# Side-chain swaps in a minibinder for ribose 5-phosphate isomerase B

A tyrosine sits next to a proline at the start of a helix in bacterial ribose 5-phosphate isomerase B, our target. That ring marks one side of the site, which extends across a neighbouring helix and the adjoining loops.

Target sequence: MGKKVVIGTDHLGLEMKNALVEHLRGKGHEVEDIGVHEDQPVDYPDIALELAERIARGEHERGILICGTGLGMAITANKVPGVRAASVSDPYAAERAIASNNAQVITMGALNTGPNVAKMLADIWLSNEFQGGGSARKVDKMNEIDARYREQRTS

Starting binder, 91 residues: SLLEELRDVMKEVAELIKDSDDKDAKYLRRMMRRYLDKFNRYEERGGDDDDDEEAEEIERMMRTILRFLYEQLQLLKEEKKDDKDDDDDDN

The predicted pose of the binder on its target:
Amino acid sequence: MGKKVVIGTDHLGLEMKNALVEHLRGKGHEVEDIGVHEDQPVDYPDIALELAERIARGEHERGILICGTGLGMAITANKVPGVRAASVSDPYAAERAIASNNAQVITMGALNTGPNVAKMLADIWLSNEFQGGGSARKVDKMNEIDARYREQRTS
Amino acid sequence: SLLEELRDVMKEVAELIKDSDDKDAKYLRRMMRRYLDKFNRYEERGGDDDDDEEAEEIERMMRTILRFLYEQLQLLKEEKKDDKDDDDDDN
Repeated sequence: MGKKVVIGTDHLGLEMKNALVEHLRGKGHEVEDIGVHEDQPVDYPDIALELAERIARGEHERGILICGTGLGMAITANKVPGVRAASVSDPYAAERAIASNNAQVITMGALNTGPNVAKMLADIWLSNEFQGGGSARKVDKMNEIDARYREQRTS
Repeated sequence: SLLEELRDVMKEVAELIKDSDDKDAKYLRRMMRRYLDKFNRYEERGGDDDDDEEAEEIERMMRTILRFLYEQLQLLKEEKKDDKDDDDDDN
């Protein structure tokens, strides 16, 4: 039931992050909170990078990133090799993000998402698993695209 | 039916949030309207027997939204029970 989750936010999502951490720990998840911990401005790509690296290294199974809209967090996290991040604002999207797309990271926006909705979106995503089957081949194509362009940069 | 159950739960949620204007309430109104419109349009097409994959996806979507709304309804009812009765100093 419980999963090992890492959660991070810029200063805009501080309140939502704190609510999510409390909620998810209450649900039995092992939650590592990488901040921010204070209402001080930070550059959201730095938070996204740290979280995405923990996912890519296998330190955590699932990650949650929050900023104003969640979009920049997803864009940045997806630049880390092996990471699939999806911005979710809808219960069905939250389910499909893991069940169909095997997203190890979801992102949400603090400016347009209340804490109760955020809790439930996370619950849906964390309570579901990648379904495999036909979806696995398509996820493999996503990973192949990522590997191809990463090889160009390191050659 | 599943859609009738969804309409009933949506009405209950709407009633509980009718005087609230926080982010959760605004989101719930918008989300419920969007999904209700989507499901009504699907029903108007007669449930589209030509596409078994679409029908399965719509049913999965209805079930996910219904579960989400039941959980929101439970949260909202609990919030109203905790409102003032135990924390007031007028006992």

All structures and binding outcomes here are computed predictions rather than measurements.

The binder meets the target with its second and third helices. Helix 2 runs past the target's S89 and D90 and the stretch from A110 to V117, while helix 3 lies across P91, Y92, M120 and I124. Each design makes one swap in the incumbent, the best binder so far, and is compared with it. Swaps always name binder residues.

## R67H

For this binder, R67H is predicted to be binding-neutral. The arginine, on helix 3, only grazes the target's N128, and histidine finds no lasting partner. Nearby, the binder's T64 loses its hydrogen bond to the target's E95 without evident cost. The starting design remains the incumbent.

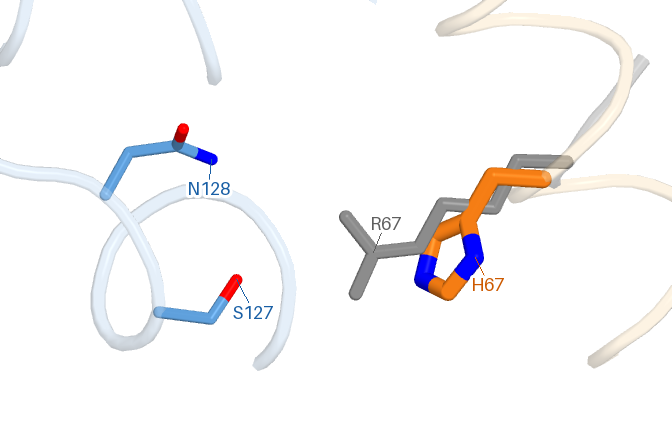
R67H near the target's S127 and N128, with the old side chain in gray, the new one in orange and target residues in blue. The close-ups each come from a single predicted structure, whose polar contacts are dashed; the text follows the consensus of the predictions, so the two can differ.

## Q72L

With Q72L, predicted binding is enhanced. Glutamine at this helix 3 position hydrogen-bonds to the backbone of the target's N116, whereas leucine rests against the target's M120. Methionine is a natural partner for a branched hydrocarbon, and that contact may be worth more than a hydrogen bond that water could also supply.

Other contacts shift too. The binder's D24 gains a hydrogen bond to N116 and its R67 forms a salt bridge with the target's E95, while its Y27 and E71 lose their packing against S89 and M120, respectively. This design becomes the incumbent.

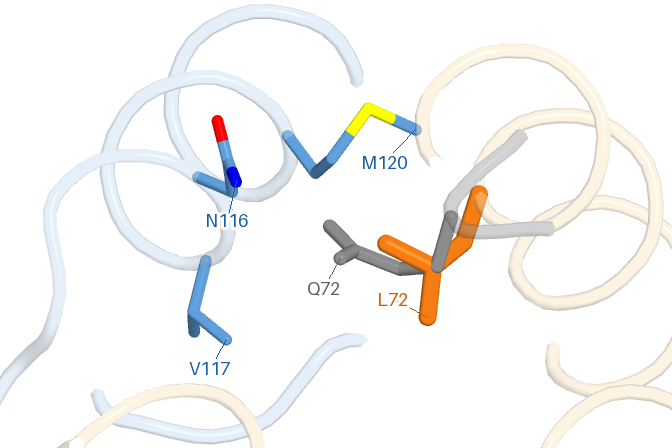
Q72L beside the target's N116, V117 and M120.

## M31Y

M31Y is predicted to reduce affinity. The methionine, on helix 2, makes no consistent contact with the target, and tyrosine reaches the target's P91. However, the binder's I65 loses its hold on that proline and its R34 loses a salt bridge to the target's D90, although E71 returns to M120. The rigid ring probably crowds an area that is already occupied, so a new contact displaces existing ones. M31 stays.

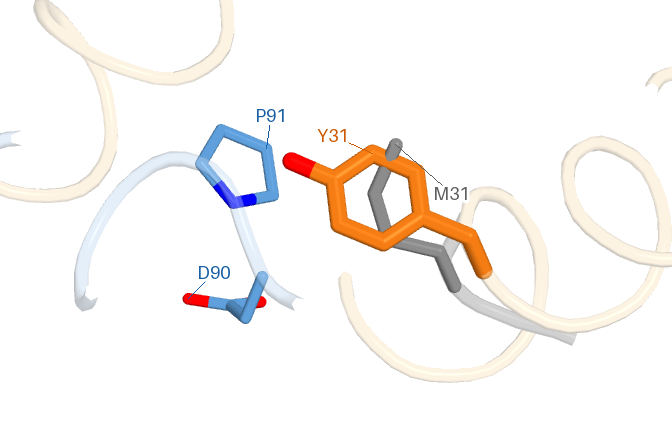
M31Y next to the target's D90 and P91.

## E57D

In the model, E57D neither helps nor hinders binding. The swap shortens an acidic side chain on helix 3, and both versions merely brush the target's Y92. So marginal a contact seems to leave little at stake, and the incumbent stands.

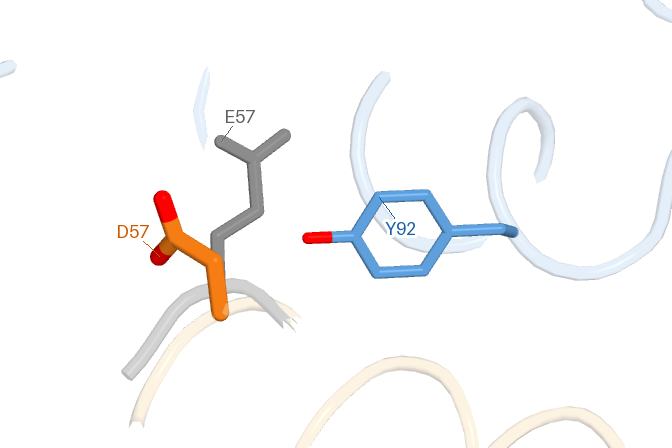
E57D near the target's Y92.

## R34K

The R34K mutant is expected to preserve binding. Arginine and lysine both form a salt bridge from helix 2 to the target's D90, suggesting that either long, positive side chain can serve. Elsewhere, the binder's Y27 settles against the target's S89 again and its R67 lets go of E95. With no net gain, R34 is retained.

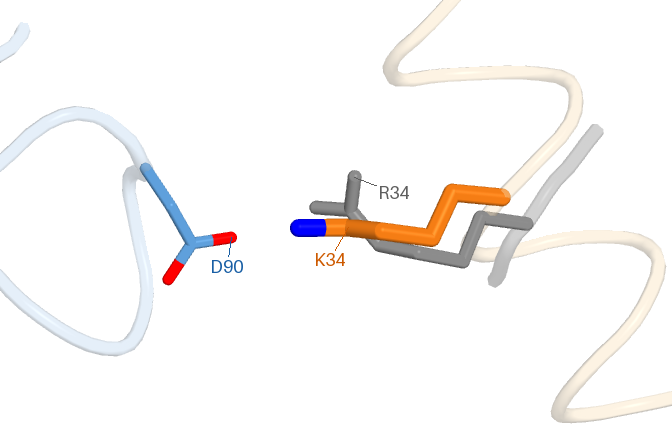
R34K facing the target's D90.

## M61R

M61R comes out as affinity-neutral in the prediction. Methionine on helix 3 lies against the target's Y92, and so does arginine, plausibly because its hydrocarbon stem can cover the ring while its charge stays in water. The binder's E57 also picks up a hydrogen bond to Y92, to no clear benefit. The incumbent keeps M61.

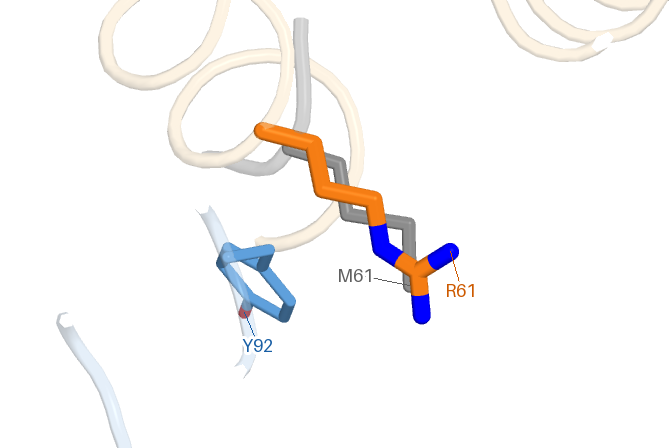
M61R alongside the target's Y92.

## R67K

For this binder, R67K leaves predicted binding about the same. In the incumbent, R67 forms a salt bridge with the target's E95. Lysine keeps the charge but has no persistent target contact. The bridge appears to be worth little, as is common when water competes for both partners. The swap is not kept.

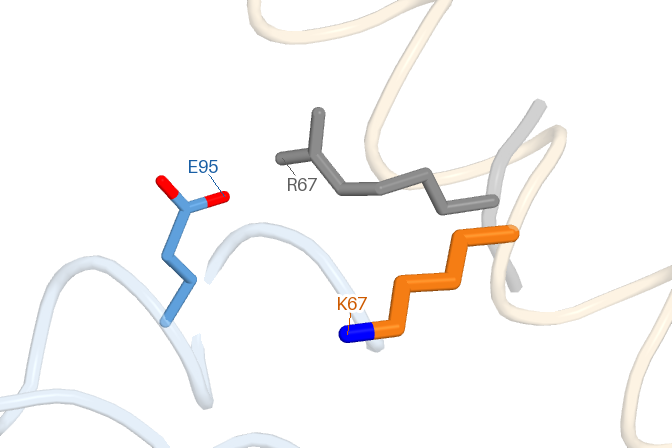
R67K near the target's E95.

## R67E

Reversing the charge with R67E also preserves predicted binding. Glutamate gives up the bridge to E95 and only skims the target's S127. The binder's T64 loses its hydrogen bond to E95, and its E71 regains contact with M120. Since histidine, lysine and glutamate all fare about as well as arginine, position 67 appears indifferent to charge. The incumbent is unchanged.

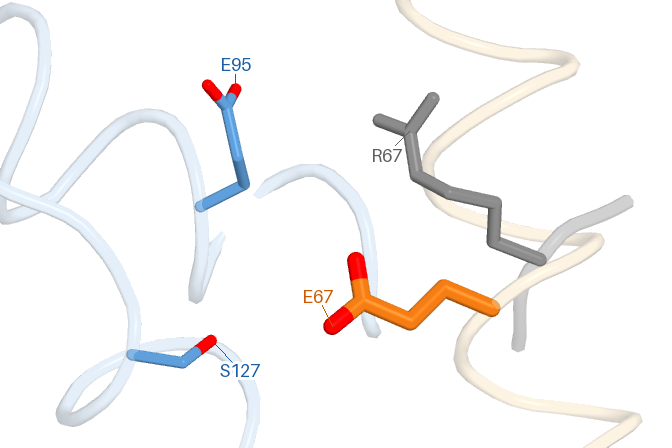
R67E with the target's E95 and S127.

## T64V

T64V is predicted to enhance affinity. Threonine on helix 3 nestles against the target's P91, Y92 and E95 and hydrogen-bonds to E95. Valine has nearly the same shape, with a methyl in place of the hydroxyl, and keeps the packing without the hydrogen bond. The salt bridge from the binder's R67 to E95 also goes.

The likely explanation is that a spot bordered by proline and tyrosine rings suits a nonpolar group, which spares the cost of stripping water from a hydroxyl. This design, carrying L72 and V64, is the new incumbent.

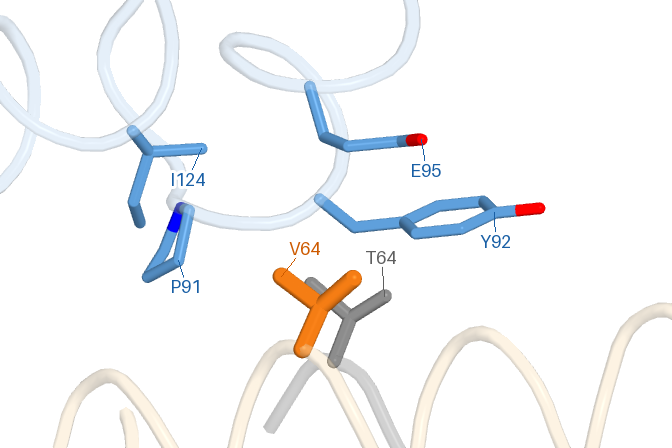
T64V among the target's P91, Y92, E95 and I124.

## D83E

D83E makes no appreciable difference to modelled binding. Neither acid holds a contact with the target from this position late in helix 3, so the extra methylene presumably has nothing to act on. D83 stays.

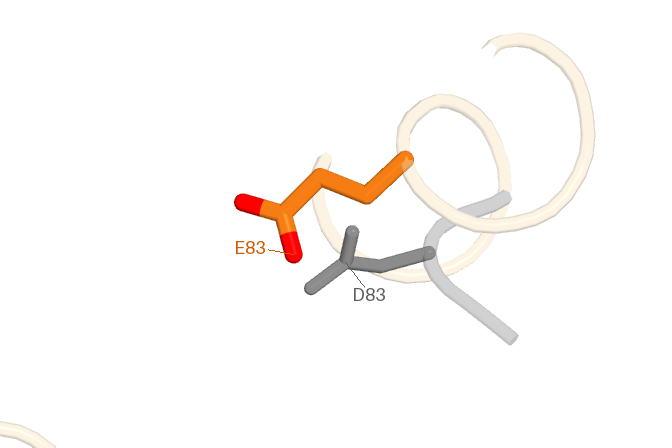
D83E, with no target residue close enough to be drawn.

## F68R

With F68R, predicted binding is greatly diminished. The phenylalanine on helix 3 spans the target's P91, M120 and I124, a nonpolar patch shared between its helices. Arginine still touches M120 and I124 and adds a hydrogen bond to the target's S127, but it abandons P91.

The disturbance spreads: the binder's L72 moves from M120 to N116, L75 leaves N116 and K23 leaves L111, while E57 gains a hydrogen bond to Y92. A flexible, charged chain probably cannot fill this patch as a flat ring does. The incumbent keeps F68.

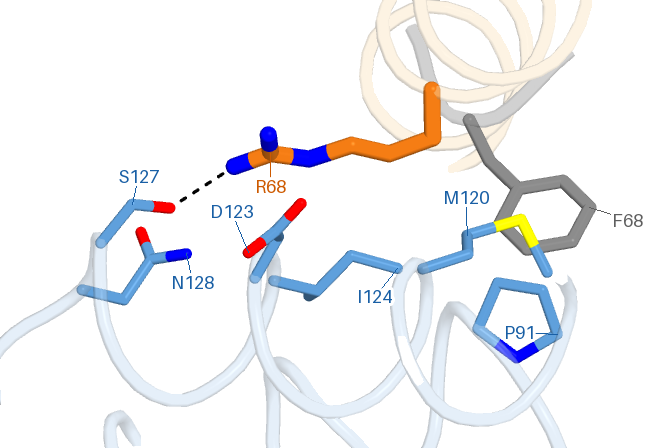
F68R amid the target's P91, M120, D123, I124, S127 and N128.

## D24W

The prediction marks D24W as strongly affinity-reducing. Aspartate on helix 2 fits against the target's G114, N116 and V117, hydrogen-bonding to N116 and to the backbone of both N116 and V117. These residues begin a helix, where exposed backbone NH groups welcome a small carboxylate.

Tryptophan keeps only the G114 contact. The binder's neighbouring K23 also loses its hydrogen bond to the A110 backbone and its contacts with T113 and G114, although F68 now reaches V117. The bulky ring seems both to remove a helix cap and to pry this end of the interface away. D24 is retained.

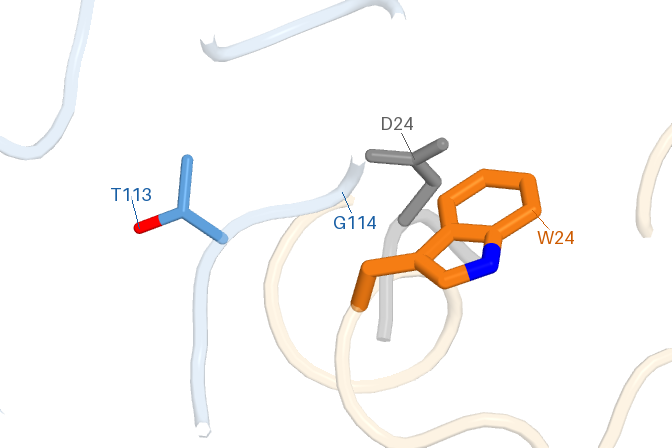
D24W by the target's T113 and G114, with the old binder laid onto the new pose.

## I65E

For this binder, I65E is expected to hinder binding. Isoleucine on helix 3 leans on the target's P91. Glutamate still does, but brings a negative charge close to the target's D90, and the binder's L28 loses touch with V117. Repulsion between the acids, along with a charge in nonpolar surroundings, is the probable cause. I65 stays.

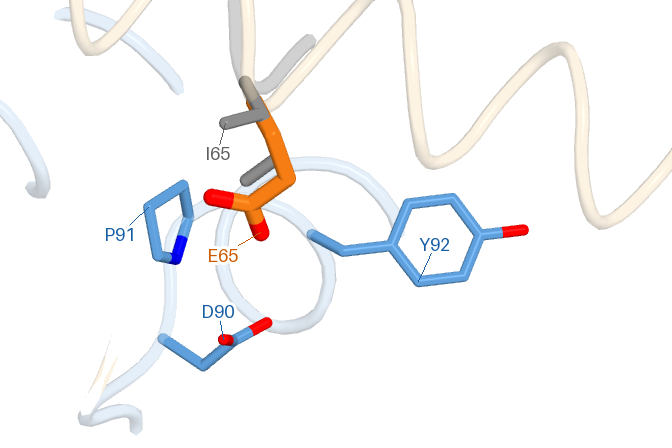
I65E beside the target's D90, P91 and Y92.

## E71M

The E71M mutant shows enhanced binding in the model. Glutamate on helix 3 hardly reaches the target's M120, whereas methionine lies against the target's D123 and I124. The binder's L75 also gains contact with M120, while its D24 gives up a hydrogen bond to N116. Methionine plausibly extends the nonpolar surface around F68 while removing an acid from the vicinity of D123. This design becomes the incumbent.

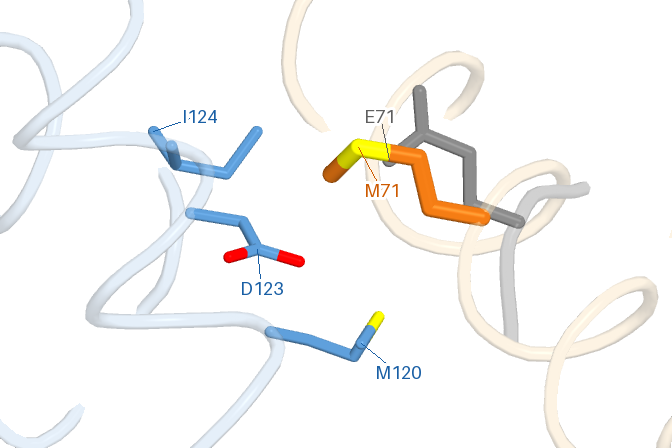
E71M beside the target's M120, D123 and I124.

## D48E

D48E is computed to be affinity-neutral. The position lies in a binder loop, and neither aspartate nor glutamate engages the target, which fits the unchanged outcome. The swap is not carried forward.

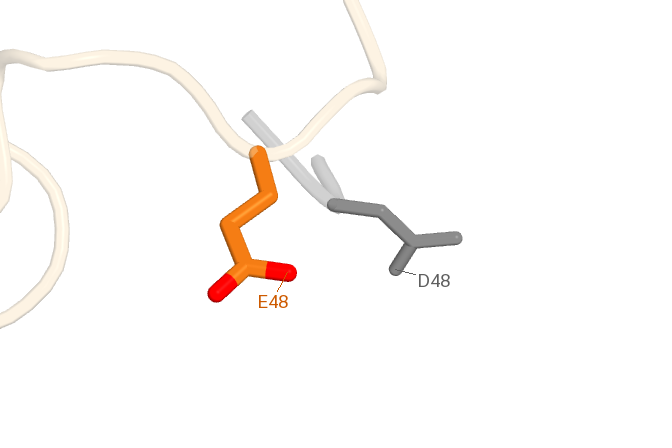
D48E, with the old binder laid onto the new pose and no target residue close enough to be drawn.

## The resulting binder

The best design overall combines Q72L, T64V and E71M. Its predicted binding is far better than that of the starting binder, and its interface is modelled with confidence.

Final sequence: SLLEELRDVMKEVAELIKDSDDKDAKYLRRMMRRYLDKFNRYEERGGDDDDDEEAEEIERMMRVILRFLYMLLQLLKEEKKDDKDDDDDDN

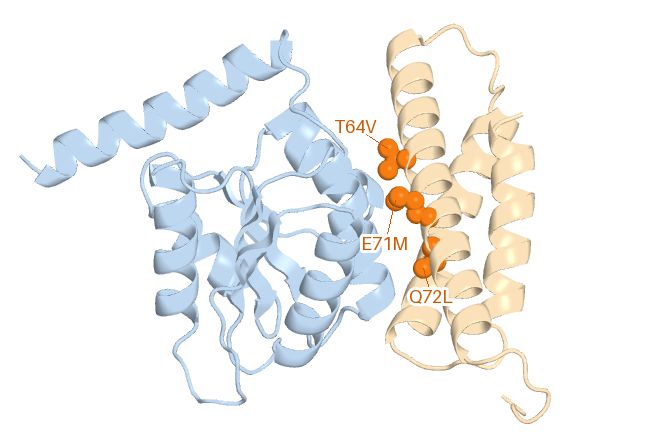
The whole final complex, with the target in pale blue, the binder in pale orange and the side chains that differ from the start as orange spheres.

## What this target wants

The predictions favor a nonpolar face on binder helix 3. At its centre, F68 spans the target's P91, M120 and I124. Around it, the models prefer valine at 64 against P91 and Y92, isoleucine at 65 against P91, methionine at 71 against D123 and I124, and leucine at 72 against M120.

On helix 2, they favor a small polar anchor, the binder's D24, at the backbone of the target's N116 and V117. Either arginine or lysine at 34 pairs with the target's D90. The binder's K23, Y27, L28, Y35, R60 and L75 also make contacts, but their individual importance is untested.

Binder positions 57, 61 and 67 tolerate the swaps tried, as do the noncontacting 48 and 83, but none offers a predicted gain. The models argue against arginine at 68, an acid at 65 near D90, and bulky rings at 24 or 31, even when the new side chain makes a contact of its own.